The target is a DUF4890 domain-containing protein from Mesonia: MKKIILLLIAVFTFQLGQSQYRTDLAEASPRMEARADKQAKKLTKKLALNGEQPLLVKNKLTEFYVKRQEVIDADLSKEEKKKQIKALEINKLKEMRDILTQPQYDQLLKVEREMRQKRLEKRKSKMKAKKH

The starting binder is a nanobody (VHH): QVQLQESGGGLVQPGGSLRLSCSASGSISSIDALGWYRQALGKQRELVANISSSGSIYYIDSVKGRFTISRDNAKNMVYLQMNSLKPEDTAVYFCNAYEIVLGSDIEEHDYWGQGTQVTVSS

Here is the predicted structure of the unmutated complex.
Amino acid sequence: MKKIILLLIAVFTFQLGQSQYRTDLAEASPRMEARADKQAKKLTKKLALNGEQPLLVKNKLTEFYVKRQEVIDADLSKEEKKKQIKALEINKLKEMRDILTQPQYDQLLKVEREMRQKRLEKRKSKMKAKKH
Amino acid sequence: QVQLQESGGGLVQPGGSLRLSCSASGSISSIDALGWYRQALGKQRELVANISSSGSIYYIDSVKGRFTISRDNAKNMVYLQMNSLKPEDTAVYFCNAYEIVLGSDIEEHDYWGQGTQVTVSS
Repeated sequence: MKKIILLLIAVFTFQLGQSQYRTDLAEASPRMEARADKQAKKLTKKLALNGEQPLLVKNKLTEFYVKRQEVIDADLSKEEKKKQIKALEINKLKEMRDILTQPQYDQLLKVEREMRQKRLEKRKSKMKAKKH
Repeated sequence: QVQLQESGGGLVQPGGSLRLSCSASGSISSIDALGWYRQALGKQRELVANISSSGSIYYIDSVKGRFTISRDNAKNMVYLQMNSLKPEDTAVYFCNAYEIVLGSDIEEHDYWGQGTQVTVSS
């Protein structure tokens, strides 16, 4: 019987994990965990998360950052890395549906759209500053 | 803005112990991880140990069981207890503070001390 290692969540590790996630979590750096934690706290406030939701969201974000770093480190073109990272972002949103209520998920999509719009505005502003 | 200052380095025989200290000035409430890095002569700087604000800790394999990272938030201090020192541990040791700023993008900032020399003579 092959034991699948779960993320560094104490509750999850006490339950005999059978997924590849334990191996991925064991490889998560404190920096990746800190990034996931800070985002989960922001989403907890913005989405009014309760119960186990904040921890579950943090875990999905941690998995996302581990997989994203693997793509960054891979011997791939810049365009292929961008494509694979976008796919990881889409999958992250799909997985959030299993954790969030419908109103919380709708708010998540709004937050993600607003963040994307802010990034676009920031890039436009930097391009104008360079021309001056 | 965070300023870091290391102390506690020196010369020690193999098997000996040293305790490095890092004093942080400024606000560290926004700091998401603290760590120790080292750079041996002619090599790139490498991670030794990290501790996140939530208490997650990591050590590189070569120091596991010999080194202990800890922090004292009340004193704005981070420590590296180094036991069973080996000549391979000889390096300049740097304290690091890592900050994440959540804006339209995720921004990562690293703050570094000037380093303290650790020499383990054979």

The site is helical and rich in positive charge, spanning target residues P30 to K42 and a second stretch around K118, R119 and K122. The binder's CDR2 lies against target P30 and E33, while its CDR3 runs along R31, R35 and K38 and reaches across to the second stretch. Residues are numbered sequentially along each chain, rather than by an antibody scheme. All structures and binding effects here are computational predictions, with no experimental measurement behind them. Every mutation is in the binder, and each mutant is compared with its parent, the best design up to that point.

The first mutant combines S54E and S56F in CDR2, and its predicted affinity falls sharply. In the parent, S54 hydrogen-bonds to target E33, while S56 only grazes target P30 and E33. The mutant has no reliable docked structure. A glutamate could repel E33 and a phenylalanine could crowd the surface, but their effects cannot be separated.

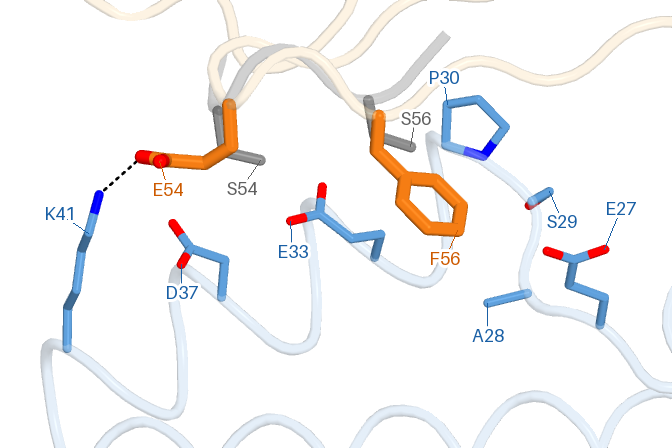
S54E and S56F near target P30, E33, D37 and K41, with old side chains in gray, new ones in orange and target residues in blue. Throughout, dashed lines are the polar contacts of just the one model drawn; the text goes by what most predictions agree on, which may be fewer bonds.

D110F, in CDR3, is predicted to impair binding severely. The aspartate forms a salt bridge with target R31, and with phenylalanine in its place no convincing complex emerges. A ring cannot supply the negative charge, which suggests that this ion pair helps anchor the loop.

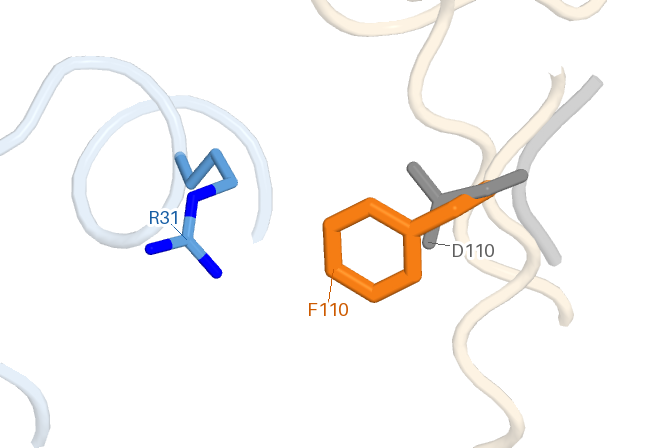
D110F beside target R31.

Predicted affinity is lower for the CDR3 pair Y98F and I106V. F98 rests on target R31 as the tyrosine does, but where I106 packs against target R35, the shorter valine only brushes R35 and Q39. The backbone hydrogen bond from binder S104 to target R119 also disappears. Looser packing is a plausible cause, although the missing tyrosine hydroxyl may contribute.

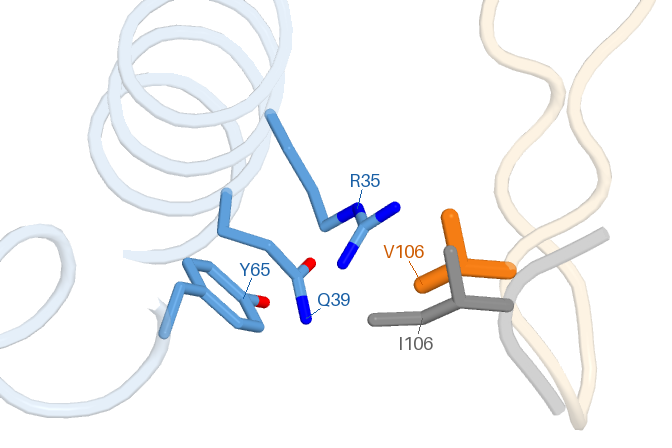
I106V with target R35, Q39 and Y65.

S104P is predicted to improve binding. Like the serine, this CDR3 proline packs against target K118 and R119 and makes a backbone hydrogen bond to R119. Elsewhere, binder S52 stops packing on target P30, so the contacts do not explain the gain. A less polar side chain may better suit the hydrocarbon stems of lysine and arginine. This mutant becomes the parent.

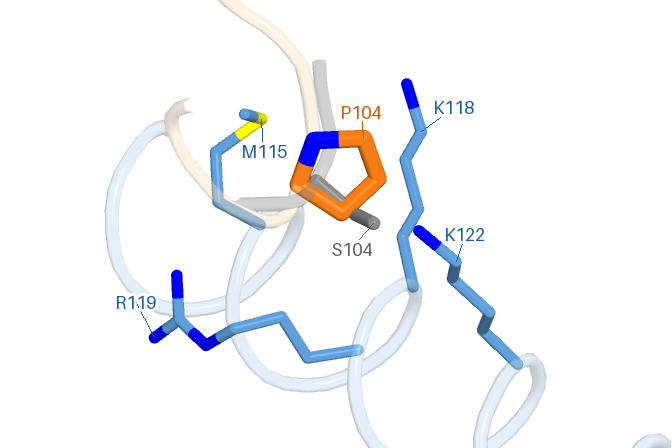
S104P among target M115, K118, R119 and K122.

With E99K and I100V in CDR3, predicted affinity falls. Neither residue at position 99 touches the target consistently. I100 packs against target A34, R35 and K38, whereas valine packs only against R35, though the backbone hydrogen bond to K38 survives. The smaller side chain probably underfills this patch, and reversing a charge from negative to positive may also be costly near so basic a surface.

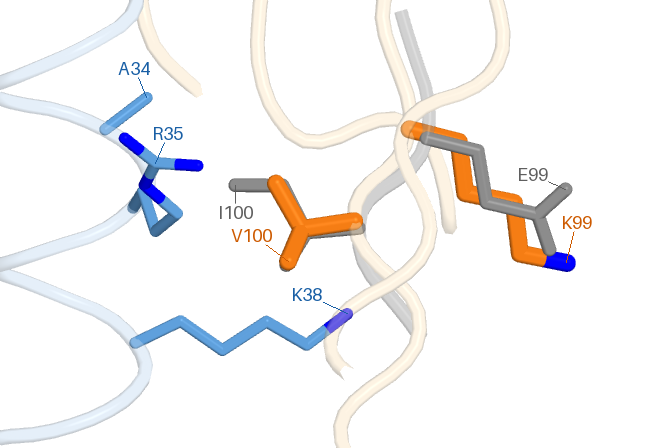
E99K and I100V, shown with target A34, R35 and K38.

The next mutant carries I100W and G103T, and predicted affinity is much lower. It cannot be placed on the target with confidence. Tryptophan may be too large for the space I100 occupies among target A34, R35 and K38. However, threonine also restricts the CDR3 backbone at a glycine that merely skims target M115, and either mutation could be responsible.

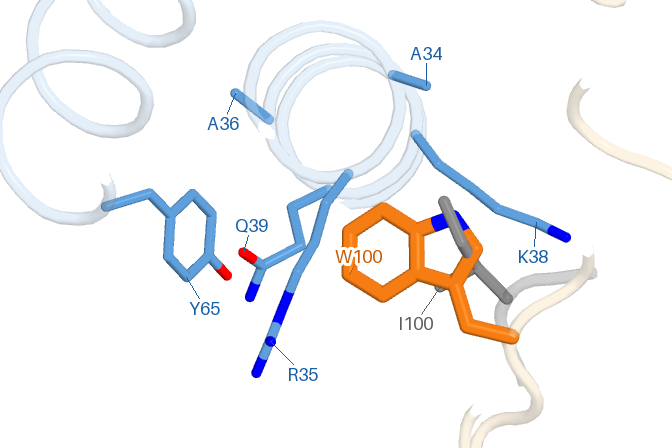
I100W laid onto the parent's pose, with target A34, R35, K38 and Q39.

S56R is predicted to impair binding. The parent's serine has no persistent contact, while arginine forms a salt bridge with target E33, packs on P30 and hydrogen-bonds to the backbone of A28 and S29. The binder shifts, bringing its A33 against target P30 and R31 and its N50 against S29. In exchange, binder Y37 loses its hydrogen bond to target R31, and binder D32 and L102 lose packing on target K38 and Q39, respectively. The new contacts apparently do not repay those given up.

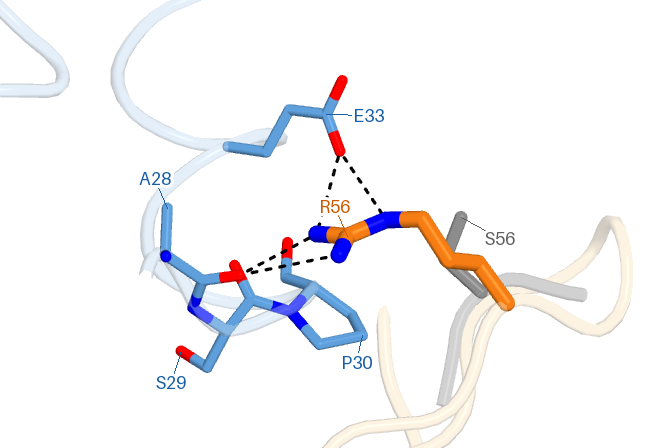
S56R with target A28, S29, P30 and E33, the parent binder laid onto the new pose.

S54G leaves predicted affinity essentially unchanged. In the current parent, S54 no longer holds target E33 and only just reaches target K41, and glycine makes no lasting contact. The serine side chain seems to contribute little in this pose. The parent, carrying S104P alone, is retained.

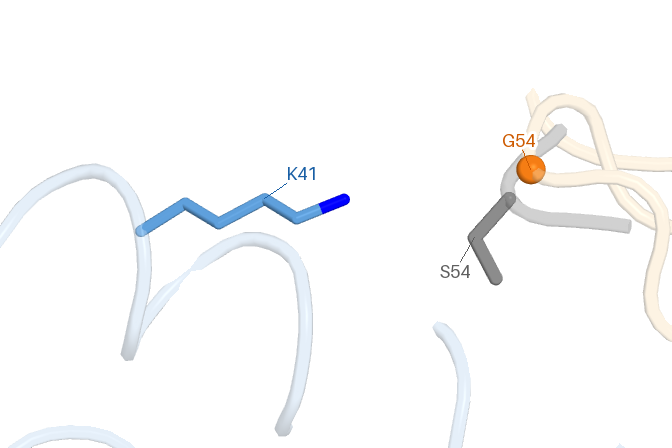
S54G near target K41.

Predicted affinity drops steeply when S54Y is paired with G103S, and no dependable binding pose is found. Both original residues sit at the margin of the interface, S54 near target K41 and G103 near target M115. Light contact need not mean room to spare: the tyrosine may be too bulky, or the serine may disturb the shape of CDR3.

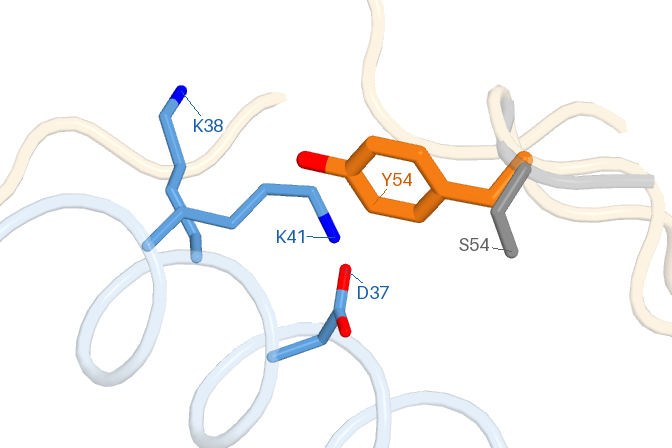
S54Y with target D37, K38 and K41.

Y98S is predicted to impair binding greatly. The tyrosine ring lies against target R31, an arrangement that suits the flat, charged end of an arginine, and the serine mutant has no well-defined complex. Since serine keeps a hydroxyl and phenylalanine earlier preserved the packing, the ring is probably the essential part.

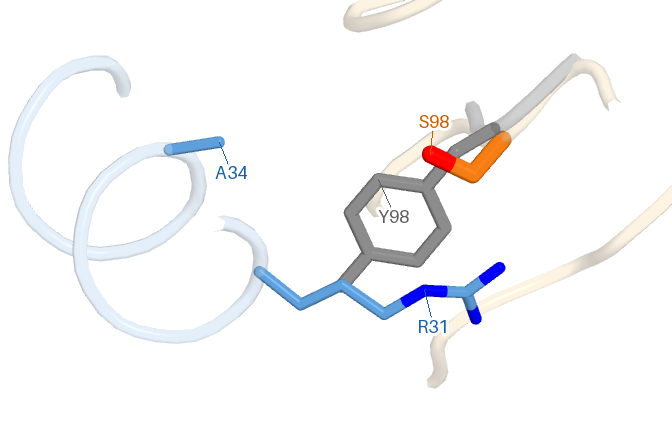
Y98S laid onto the parent's pose, with target R31 and A34.

When A33V in CDR1 accompanies S56R, predicted affinity rises. Neither original residue makes steady contact in the parent. V33 now packs against target P30 and R31, while R56 lies along target A28, P30 and E33 and hydrogen-bonds to the backbone of L25, A26 and A28. The pose shifts, with binder S54 regaining its hydrogen bond to target E33 and binder D105 losing a salt bridge to target K122.

Because S56R alone lowers predicted affinity in the same parent, the valine makes the difference, at least alongside R56. It likely fills space beside the target's proline that alanine cannot. Both mutations join S104P in the new parent.

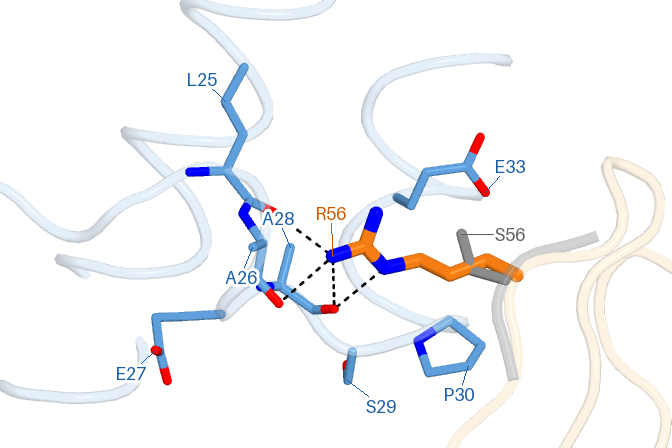
S56R beside target residues L25 to P30 and E33, the parent binder laid onto the new pose.

Predicted affinity is higher with R56T and P104V. Threonine gives up the arginine's hydrogen bonds to the target backbone but still packs on target P30 and E33. Valine keeps the proline's packing on target K118 and R119 and its backbone hydrogen bond to R119. Binder D105 takes over the salt bridge to target K122 from binder E107, while losing its packing on R119. Neither mutation can be credited alone, but the long arginine and the proline ring are evidently dispensable. This mutant is carried forward as the parent.

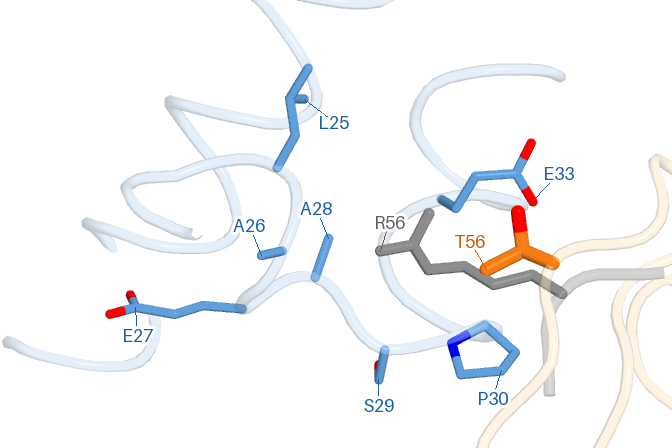
R56T beside target residues L25 to P30 and E33.

Together, I100Y and G103D are predicted to impair binding markedly. Tyrosine retains the isoleucine's contacts with target R35 and K38 and adds a hydrogen bond to Q39, but no longer packs on A34. D103 grazes target M115, as glycine does, without reaching K42. Binder Y98 gains a hydrogen bond to target R35 and binder D105 packs on target K122, while binder I106 loses its packing on R35. The added hydrogen bonds may be poor compensation for lost nonpolar packing or a strained loop.

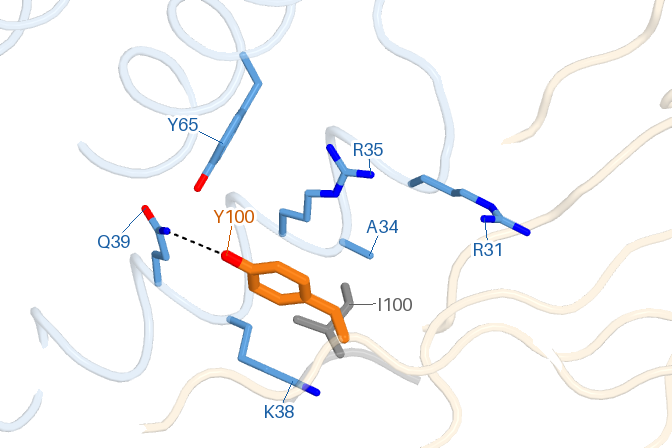
I100Y among target A34, R35, K38, Q39 and Y65.

For N96Y with L102I, both in CDR3, predicted affinity is far lower. The local contacts look unchanged: position 96 still hydrogen-bonds to target R31, and position 102 still packs against target K38, Q39 and K42. Yet the framework residue Y37 loses its hydrogen bond to target R31, and binder I100 comes away from packing on target K38. The larger ring or the relocated branch may be displacing these neighbors.

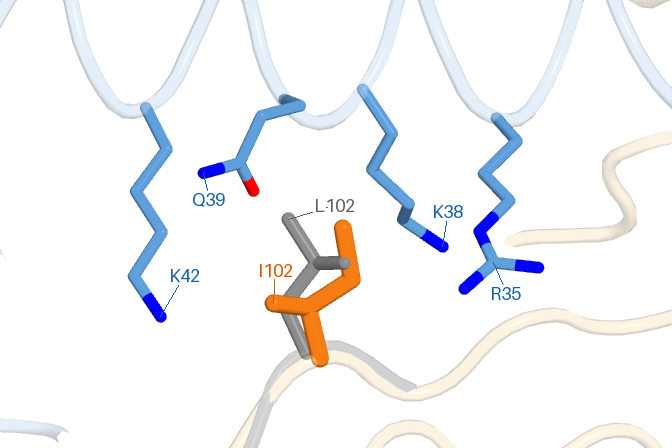
L102I against target R35, K38, Q39 and K42.

G103W on its own makes predicted affinity fall a long way. Tryptophan, like glycine, scarcely touches target K42 and M115, so the contacts offer no explanation. Glycine can adopt backbone angles that are unfavorable for other residues, and CDR3 may need that freedom here. If so, the earlier mutants with threonine, serine or aspartate at this position could share the same defect.

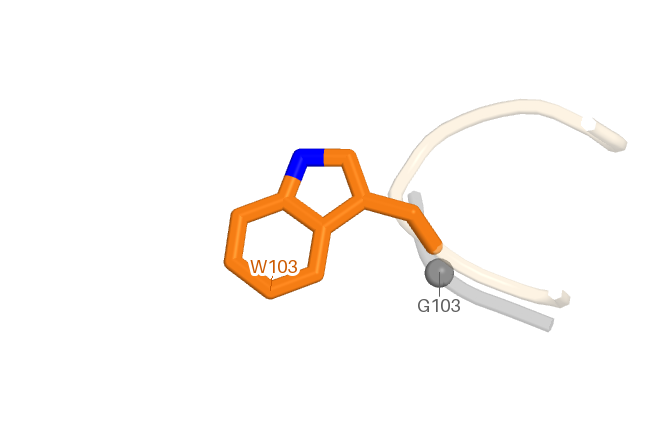
G103W with the parent binder laid onto the new pose, and no target residue close enough to be drawn.

G103V combined with D110G is predicted to impair binding substantially. Valine makes only a glancing contact with target M115, and G110 cannot maintain the salt bridge to target R31. Binder E108 pairs with R31 instead and binder I106 reaches target Y65, but binder Y37 and N96 lose their hydrogen bonds to R31, and binder I100 loses its backbone hydrogen bond to target K38. Both positions have been sensitive to single mutations, so both probably contribute.

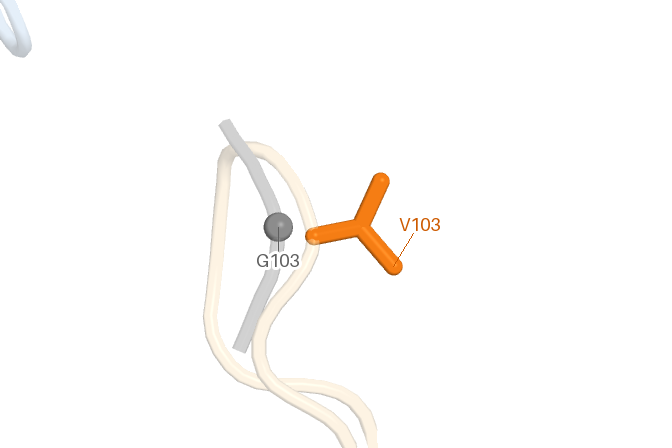
G103V, with no target residue close enough to be drawn.

The best design overall carries A33V, S56T and S104V relative to the start. Its interface is modelled with confidence, and its predicted affinity is much higher than that of the starting nanobody. Its sequence is: QVQLQESGGGLVQPGGSLRLSCSASGSISSIDVLGWYRQALGKQRELVANISSSGTIYYIDSVKGRFTISRDNAKNMVYLQMNSLKPEDTAVYFCNAYEIVLGVDIEEHDYWGQGTQVTVSS

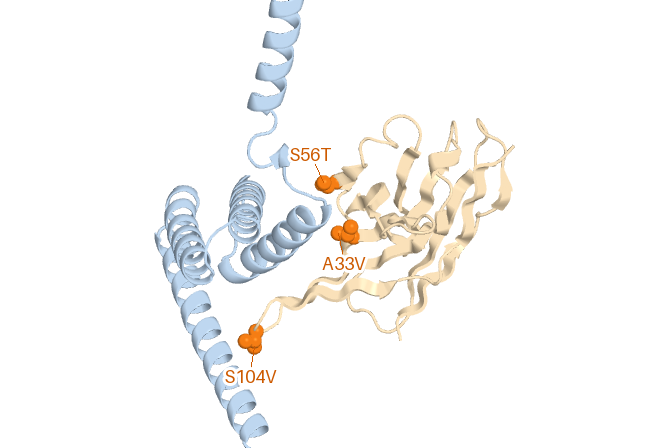
The final complex, with the target in pale blue, the binder in pale orange and side chains that differ from the start as orange spheres.

The predictions favor a binder that meets this target's arginines and lysines with both negative charge and close packing. Target R31 is central, calling for an acid at binder position 110, an aromatic ring at 98 and hydrogen bonds from Y37 and N96. Binder D32 pairs with target K38, E108 with R35, and D105 with R119 and K122. Aliphatic side chains at 100, 102, 104 and 106 cover the stems of the target's basic residues, with isoleucine, leucine, valine and isoleucine in the preferred combination. Around target P30 and E33, the favored arrangement has compact residues, valine at binder position 33 and threonine at 56, next to the hydrogen-bonding serines 52 and 54.

The predictions argue most directly against removing the acid at 110 or the ring at 98, and against replacing G103, despite its slight contact with the target. Resizing the side chains at 100 or 106 and enlarging the one at 54 also look unfavorable, though these were tested only alongside other mutations. A new salt bridge or hydrogen bond appears to be of little value if it unsettles the binder's existing hold on target R31, R35 and K38.